Target, a cytosolic protein from Psychroflexus: MGLIDKIFGKKETEESQNPSLWKKLTSTDQINVIKDLSKDKKIIIFKHSTRCGISGMVWRQFQSKVKDREDVLYFYVDILAHRDVSDALMHEFQVIHQSPQLIILDNELVVSHASHSAINAIDF

Starting binder, a 115-residue nanobody (VHH): EVQLVESGGGLVQTGDSLRLSCAASGSIVSRSSMAWFRQAPGKQRELVARVTVSGKATYADFAKVRFTISRDTAKQTVYLQMSSLRPEDTAVYYCAVIDGVDLYWGQGTQVTVSS

The site comprised a helical stretch of the target (D29, Q30, N32, V33, I34, D36, L37, K39 and D40), loop residues K23 to L25, and strand residue F75. All structures and binding outcomes here came from computation, not experiment. Numbering is sequential along each chain rather than by an antibody scheme, and every mutation was in the binder.

## Design 1: D99H

The CDR3 mutation D99H was annotated as affinity-enhancing in the prediction and was carried forward. The starting binder had no reliable pose, and H99 made no steady contact with the target, so contacts did not explain the gain.

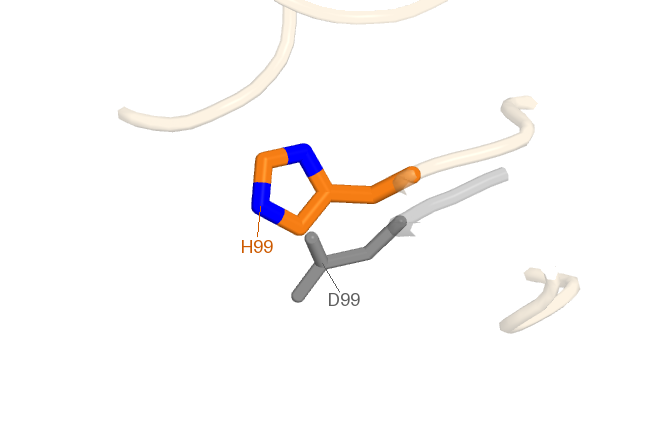
D99H, with no target residue near enough to draw; close-ups show old side chains in gray, new ones in orange and target residues in blue. These views use one predicted model apiece and draw its polar contacts as dashes; the text follows the consensus of the predictions, so the two can differ.

## Design 2: V101A

Versus the best design so far, V101A was predicted to bind far worse. In CDR3, V101 had packed against target Q30 and F75, with its backbone hydrogen-bonded to Q30. Alanine gave no confident pose, probably because it offered too little nonpolar surface.

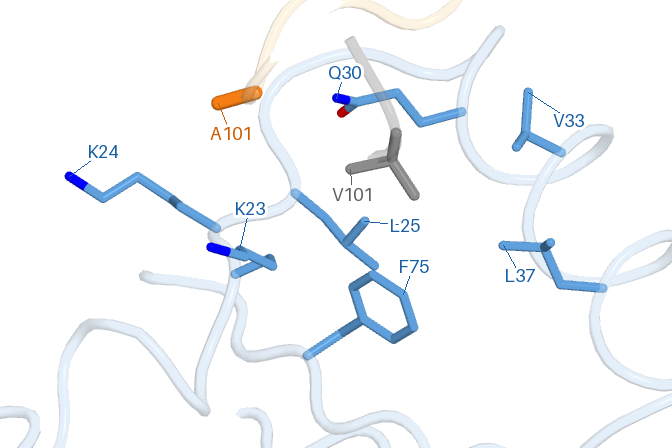
V101A overlaid on the earlier pose, near target Q30, V33 and F75.

## Design 3: T58R and I98V

With T58R and I98V, computed affinity came out far behind the best design so far. T58 in CDR2 had hydrogen-bonded to target D36, and I98 in CDR3 had rested on target V33. The pose became uncertain, and neither mutation could be singled out.

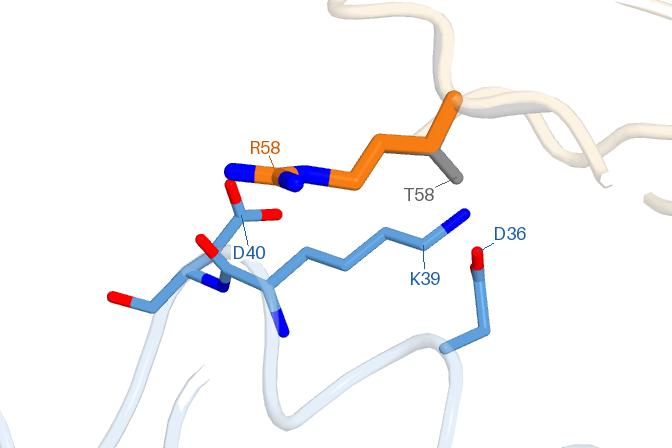
T58R overlaid on the earlier pose, near target D36, K39 and D40.

## Design 4: R50Y and L103S

The prediction classed R50Y with L103S as strongly affinity-reducing. R50 in CDR2 had formed a salt bridge with target D36, while L103 in CDR3 had packed against target D29, Q30 and V33. Losing the charge, the nonpolar bulk or both could explain why no dependable pose remained.

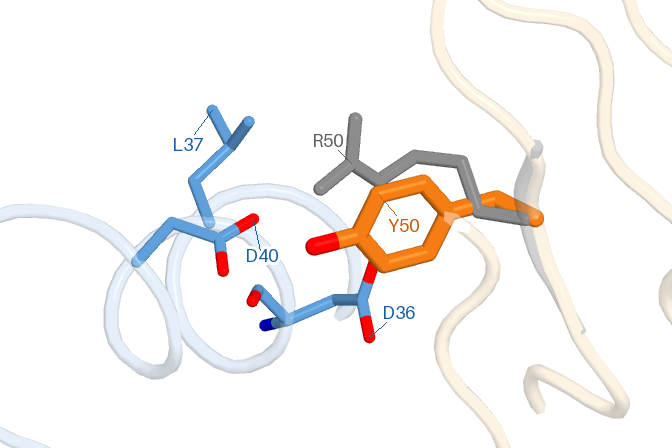
R50Y overlaid on the earlier pose, near target D36, L37 and D40.

## Design 5: K56G

Relative to the best design so far, K56G was modelled as a much weaker binder. Glycine removed the CDR2 side chain that had formed a salt bridge with target D40. The complex could no longer be placed reliably, suggesting that this charge pair mattered.

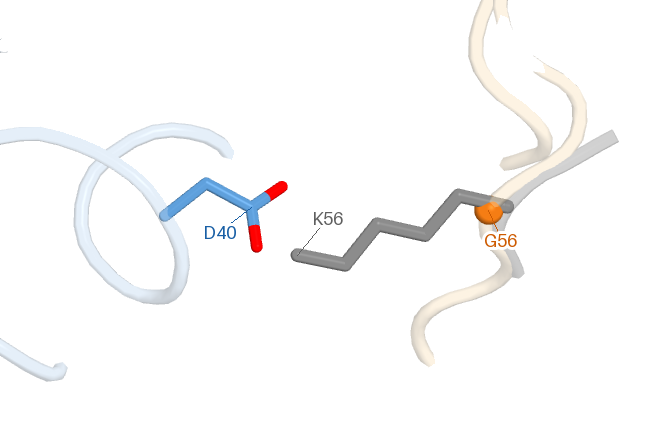
K56G overlaid on the earlier pose, near target D40.

## Design 6: L103Y

The predicted affinity of L103Y fell well short of the best design so far. Leucine had lain against target D29, Q30 and V33, whereas tyrosine yielded no convincing pose. A large, rigid ring may have fitted poorly against the helix.

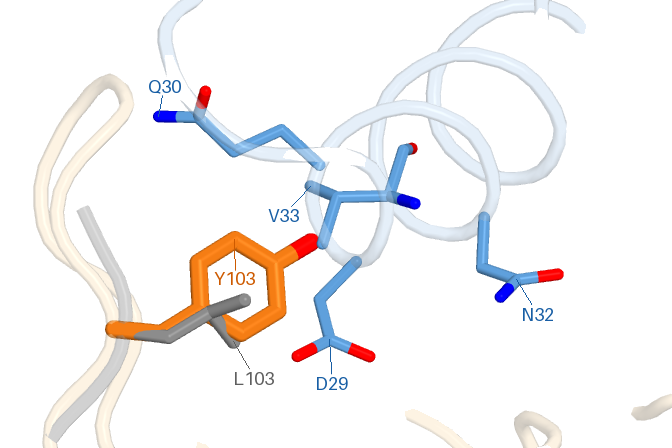
L103Y overlaid on the earlier pose, near target D29, Q30 and V33.

## Design 7: Y59N

Y59N, in CDR2, was annotated as sharply lowering predicted affinity, and its pose was uncertain. Y59 had hydrogen-bonded to target K39 through its backbone, which asparagine could also do, so that contact did not account for the loss.

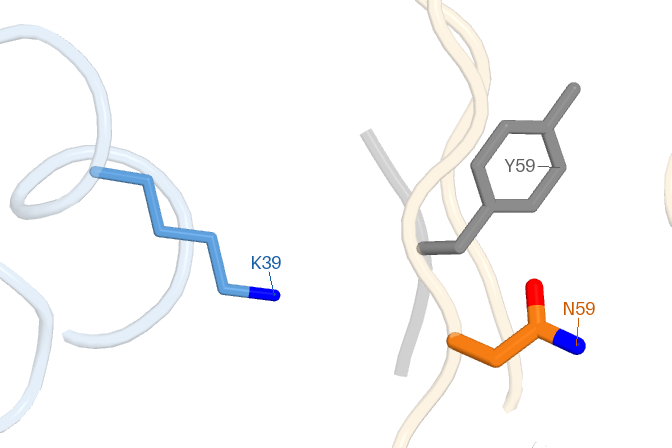
Y59N near target K39.

## Design 8: K56R and Y59W

Compared with the best design so far, K56R with Y59W was expected to bind far worse. The binder had formed a salt bridge from K56 to target D40 and a backbone hydrogen bond from Y59 to target K39. Positive charge and aromatic character were retained, yet no reliable pose emerged, and the two effects were not separated.

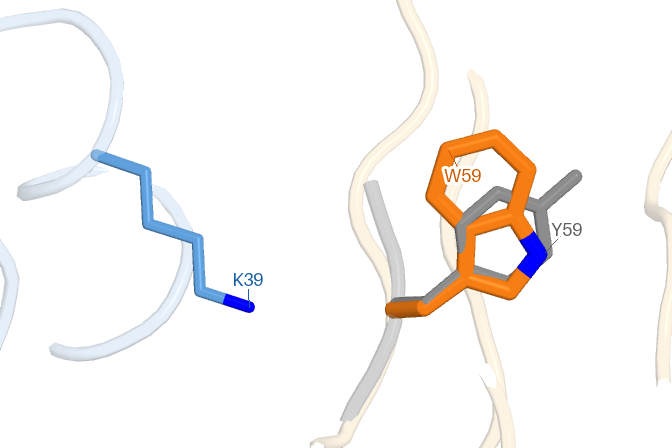
Y59W overlaid on the earlier pose, near target K39.

## Design 9: I98G

The modelled affinity of I98G came out far below that of the best design so far. Glycine removed the side chain that had covered target V33 and probably loosened CDR3. Either effect could explain the lack of a settled pose.

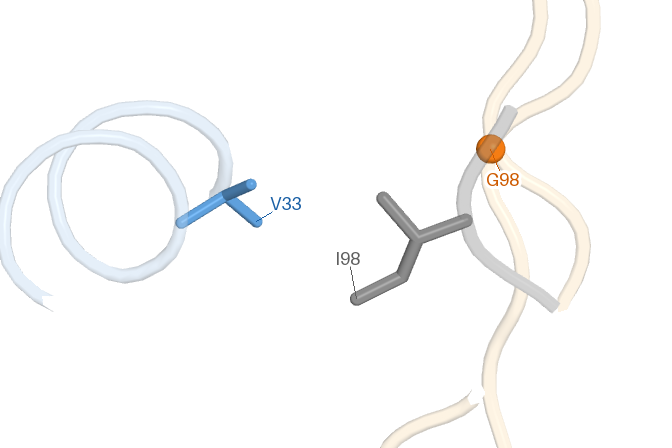
I98G overlaid on the earlier pose, near target V33.

## Design 10: T58G

The computed annotation for T58G was strongly affinity-reducing. Threonine had hydrogen-bonded to target D36, and glycine gave no trustworthy pose. The small, branched side chain may have both supplied a hydroxyl and steadied the local backbone.

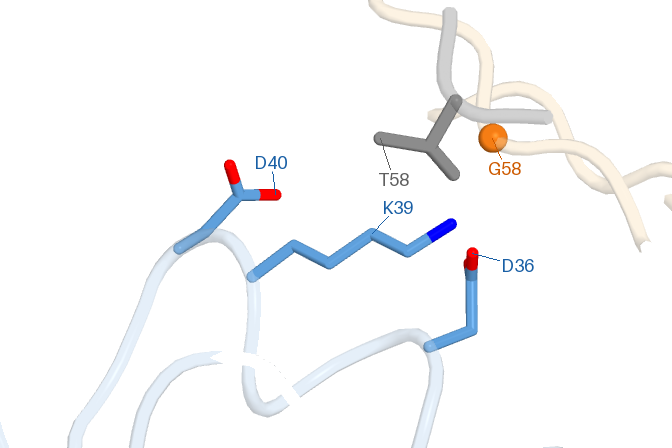
T58G near target D36, K39 and D40.

## Design 11: R50K and L103F

Versus the best design so far, R50K with L103F was predicted to bind much more weakly, with no confident placement. Lysine kept the charge that had paired with target D36 but had less reach. Phenylalanine put a ring where leucine had met target D29, Q30 and V33. The loss resembled that of L103Y, though R50K could also have contributed.

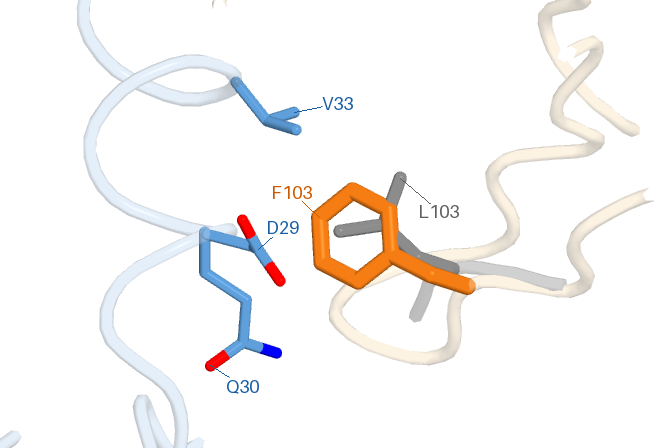
L103F overlaid on the earlier pose, near target D29, Q30 and V33.

## Design 12: T58N

In computed affinity, T58N trailed the best design so far by a wide margin. Asparagine could in principle replace threonine's hydrogen bond to target D36, but no reliable pose was found. Polarity alone appeared insufficient.

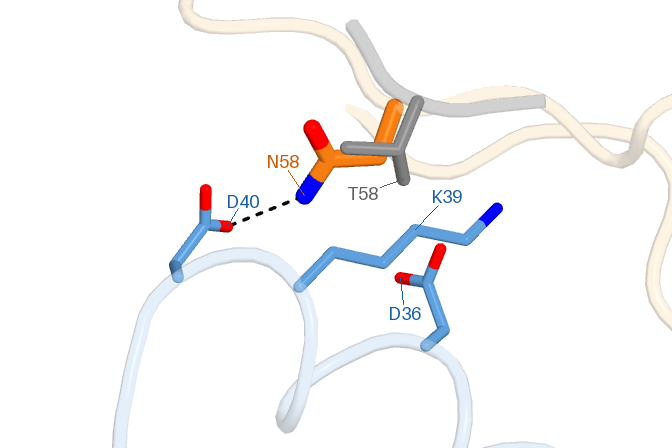
T58N near target D36, K39 and D40.

## Design 13: D102H

D102H, in CDR3, was classed as strongly affinity-reducing in the prediction, and left the pose unresolved. D102 had only grazed target Q30, too little to explain the effect. It may instead have helped shape the loop.

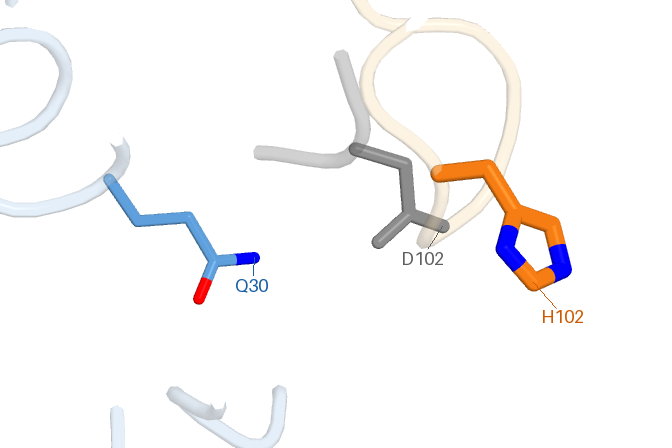
D102H overlaid on the earlier pose, near target Q30.

## Design 14: V101I

Against the best design so far, V101I was predicted to bind far better, and it was carried forward. Isoleucine kept valine's backbone hydrogen bond to target Q30 and its packing on Q30 and F75, and also reached target V33 and I34. The extra carbon apparently filled this hydrophobic patch more completely, consistent with the loss seen for alanine.

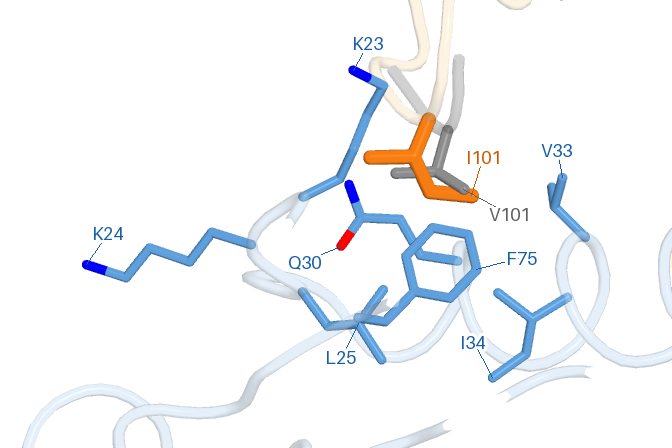
V101I near target Q30, V33, I34 and F75.

## Design 15: G100D and L103I

With G100D and L103I, predicted affinity came out ahead of the best design so far, and both were kept. In CDR3, G100 had made no steady contact, whereas D100 packed against target K23 and formed a salt bridge with it. I103 retained leucine's contacts with target D29 and Q30 but lost V33. The new charge pair was a plausible source of the gain, but neither mutation was tested alone.

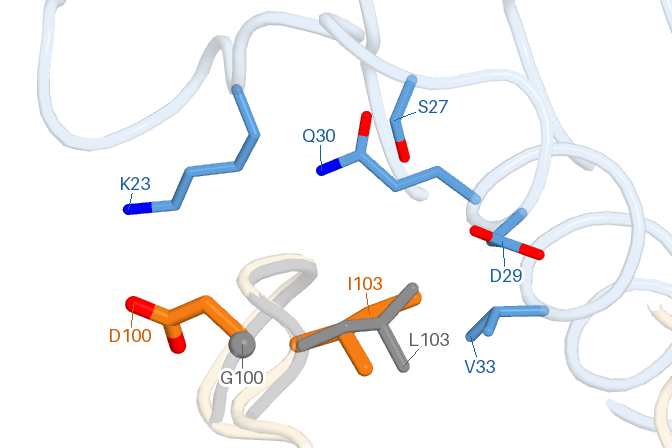
G100D and L103I near target K23, D29, Q30 and V33.

## Design 16: T58H

The predicted annotation for T58H was affinity-reducing. Histidine preserved threonine's hydrogen bond to target D36, packed against that residue and added a hydrogen bond to target D40. These extra contacts did not explain the decline, which may have reflected a poorer fit of the larger side chain.

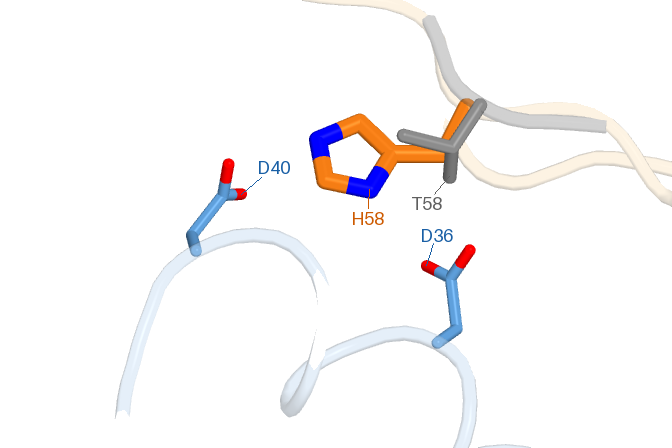
T58H near target D36 and D40.

## Design 17: T58Q and I103L

Versus the best design so far, T58Q with I103L was expected to bind far worse, and no firm pose emerged. T58 had hydrogen-bonded to target D36, and I103 had packed against target D29 and Q30. Leucine had been accommodated earlier, making glutamine the likelier cause, although this was not isolated.

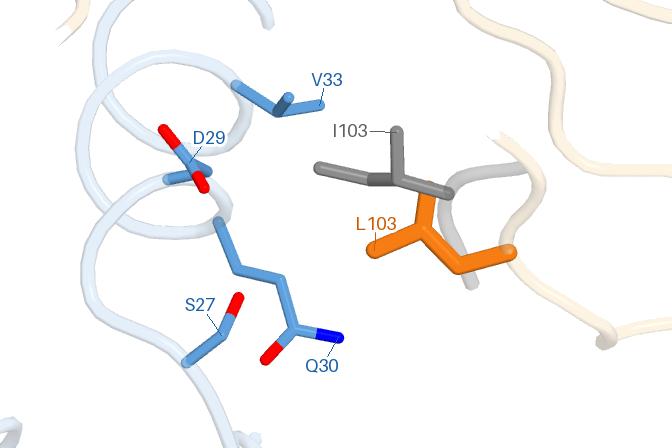
I103L overlaid on the earlier pose, near target D29, Q30 and V33.

## Design 18: I101T and D102Q

With I101T and D102Q, modelled affinity finished far behind the best design so far, without a dependable pose. Threonine put a smaller, polar side chain where isoleucine had met target Q30, V33, I34 and F75. Glutamine removed the charge of D102, which had lightly touched target Q30. Both positions had already proved sensitive, so either could have been responsible.

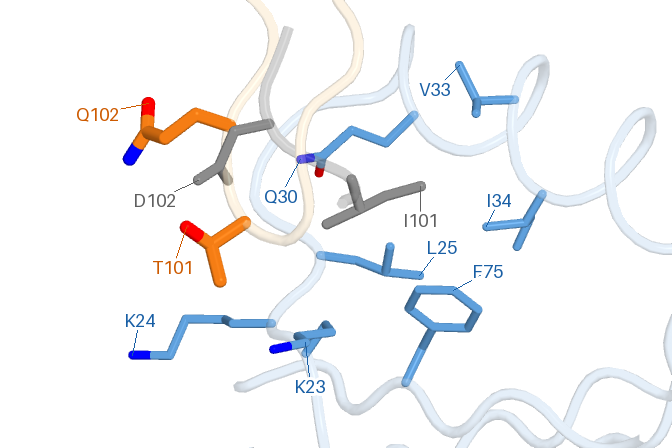
I101T and D102Q overlaid on the earlier pose, near target Q30, V33, I34 and F75.

## Final design

Design 15 was the best overall, carrying D99H, G100D, V101I and L103I. It had a confidently modelled interface and was predicted to bind far better than the starting nanobody.

Final sequence: EVQLVESGGGLVQTGDSLRLSCAASGSIVSRSSMAWFRQAPGKQRELVARVTVSGKATYADFAKVRFTISRDTAKQTVYLQMSSLRPEDTAVYYCAVIHDIDIYWGQGTQVTVSS

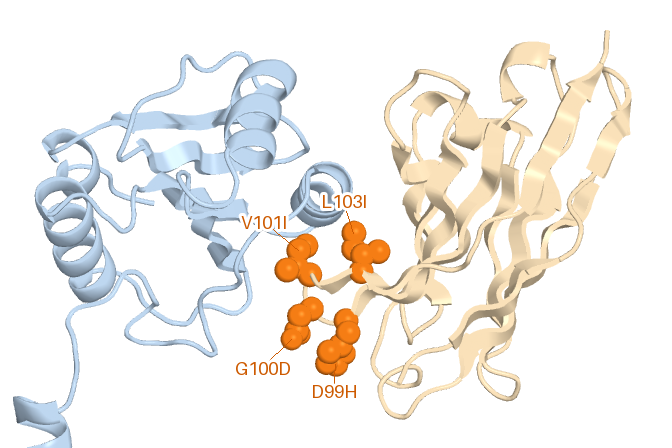
The final complex, with the target in pale blue, the binder in pale orange and side chains differing from the start as orange spheres.

## What the predictions favored

The predictions favored aliphatic CDR3 side chains against the target helix: I98 on target V33, I101 on target Q30, V33, I34 and F75, and isoleucine or leucine at binder position 103 on target D29 and Q30. Untested framework residues extended this surface, with L47 on target N32 and D36, and W105 on target D29.

Around this core, the models favored complementary charges. Binder R45, R50 and K56 paired with target D29, D36 and D40, respectively, and binder D100 with target K23. Threonine at binder position 58, hydrogen-bonded to target D36, was preferred to every replacement tried. Binder H99, Y59 and D102 were also favored, for reasons their contacts did not reveal.

The predictions argued against shrinking binder residues 98 or 101, placing an aromatic ring at 103, removing the K56 side chain, or replacing T58, even with a residue that made more hydrogen bonds.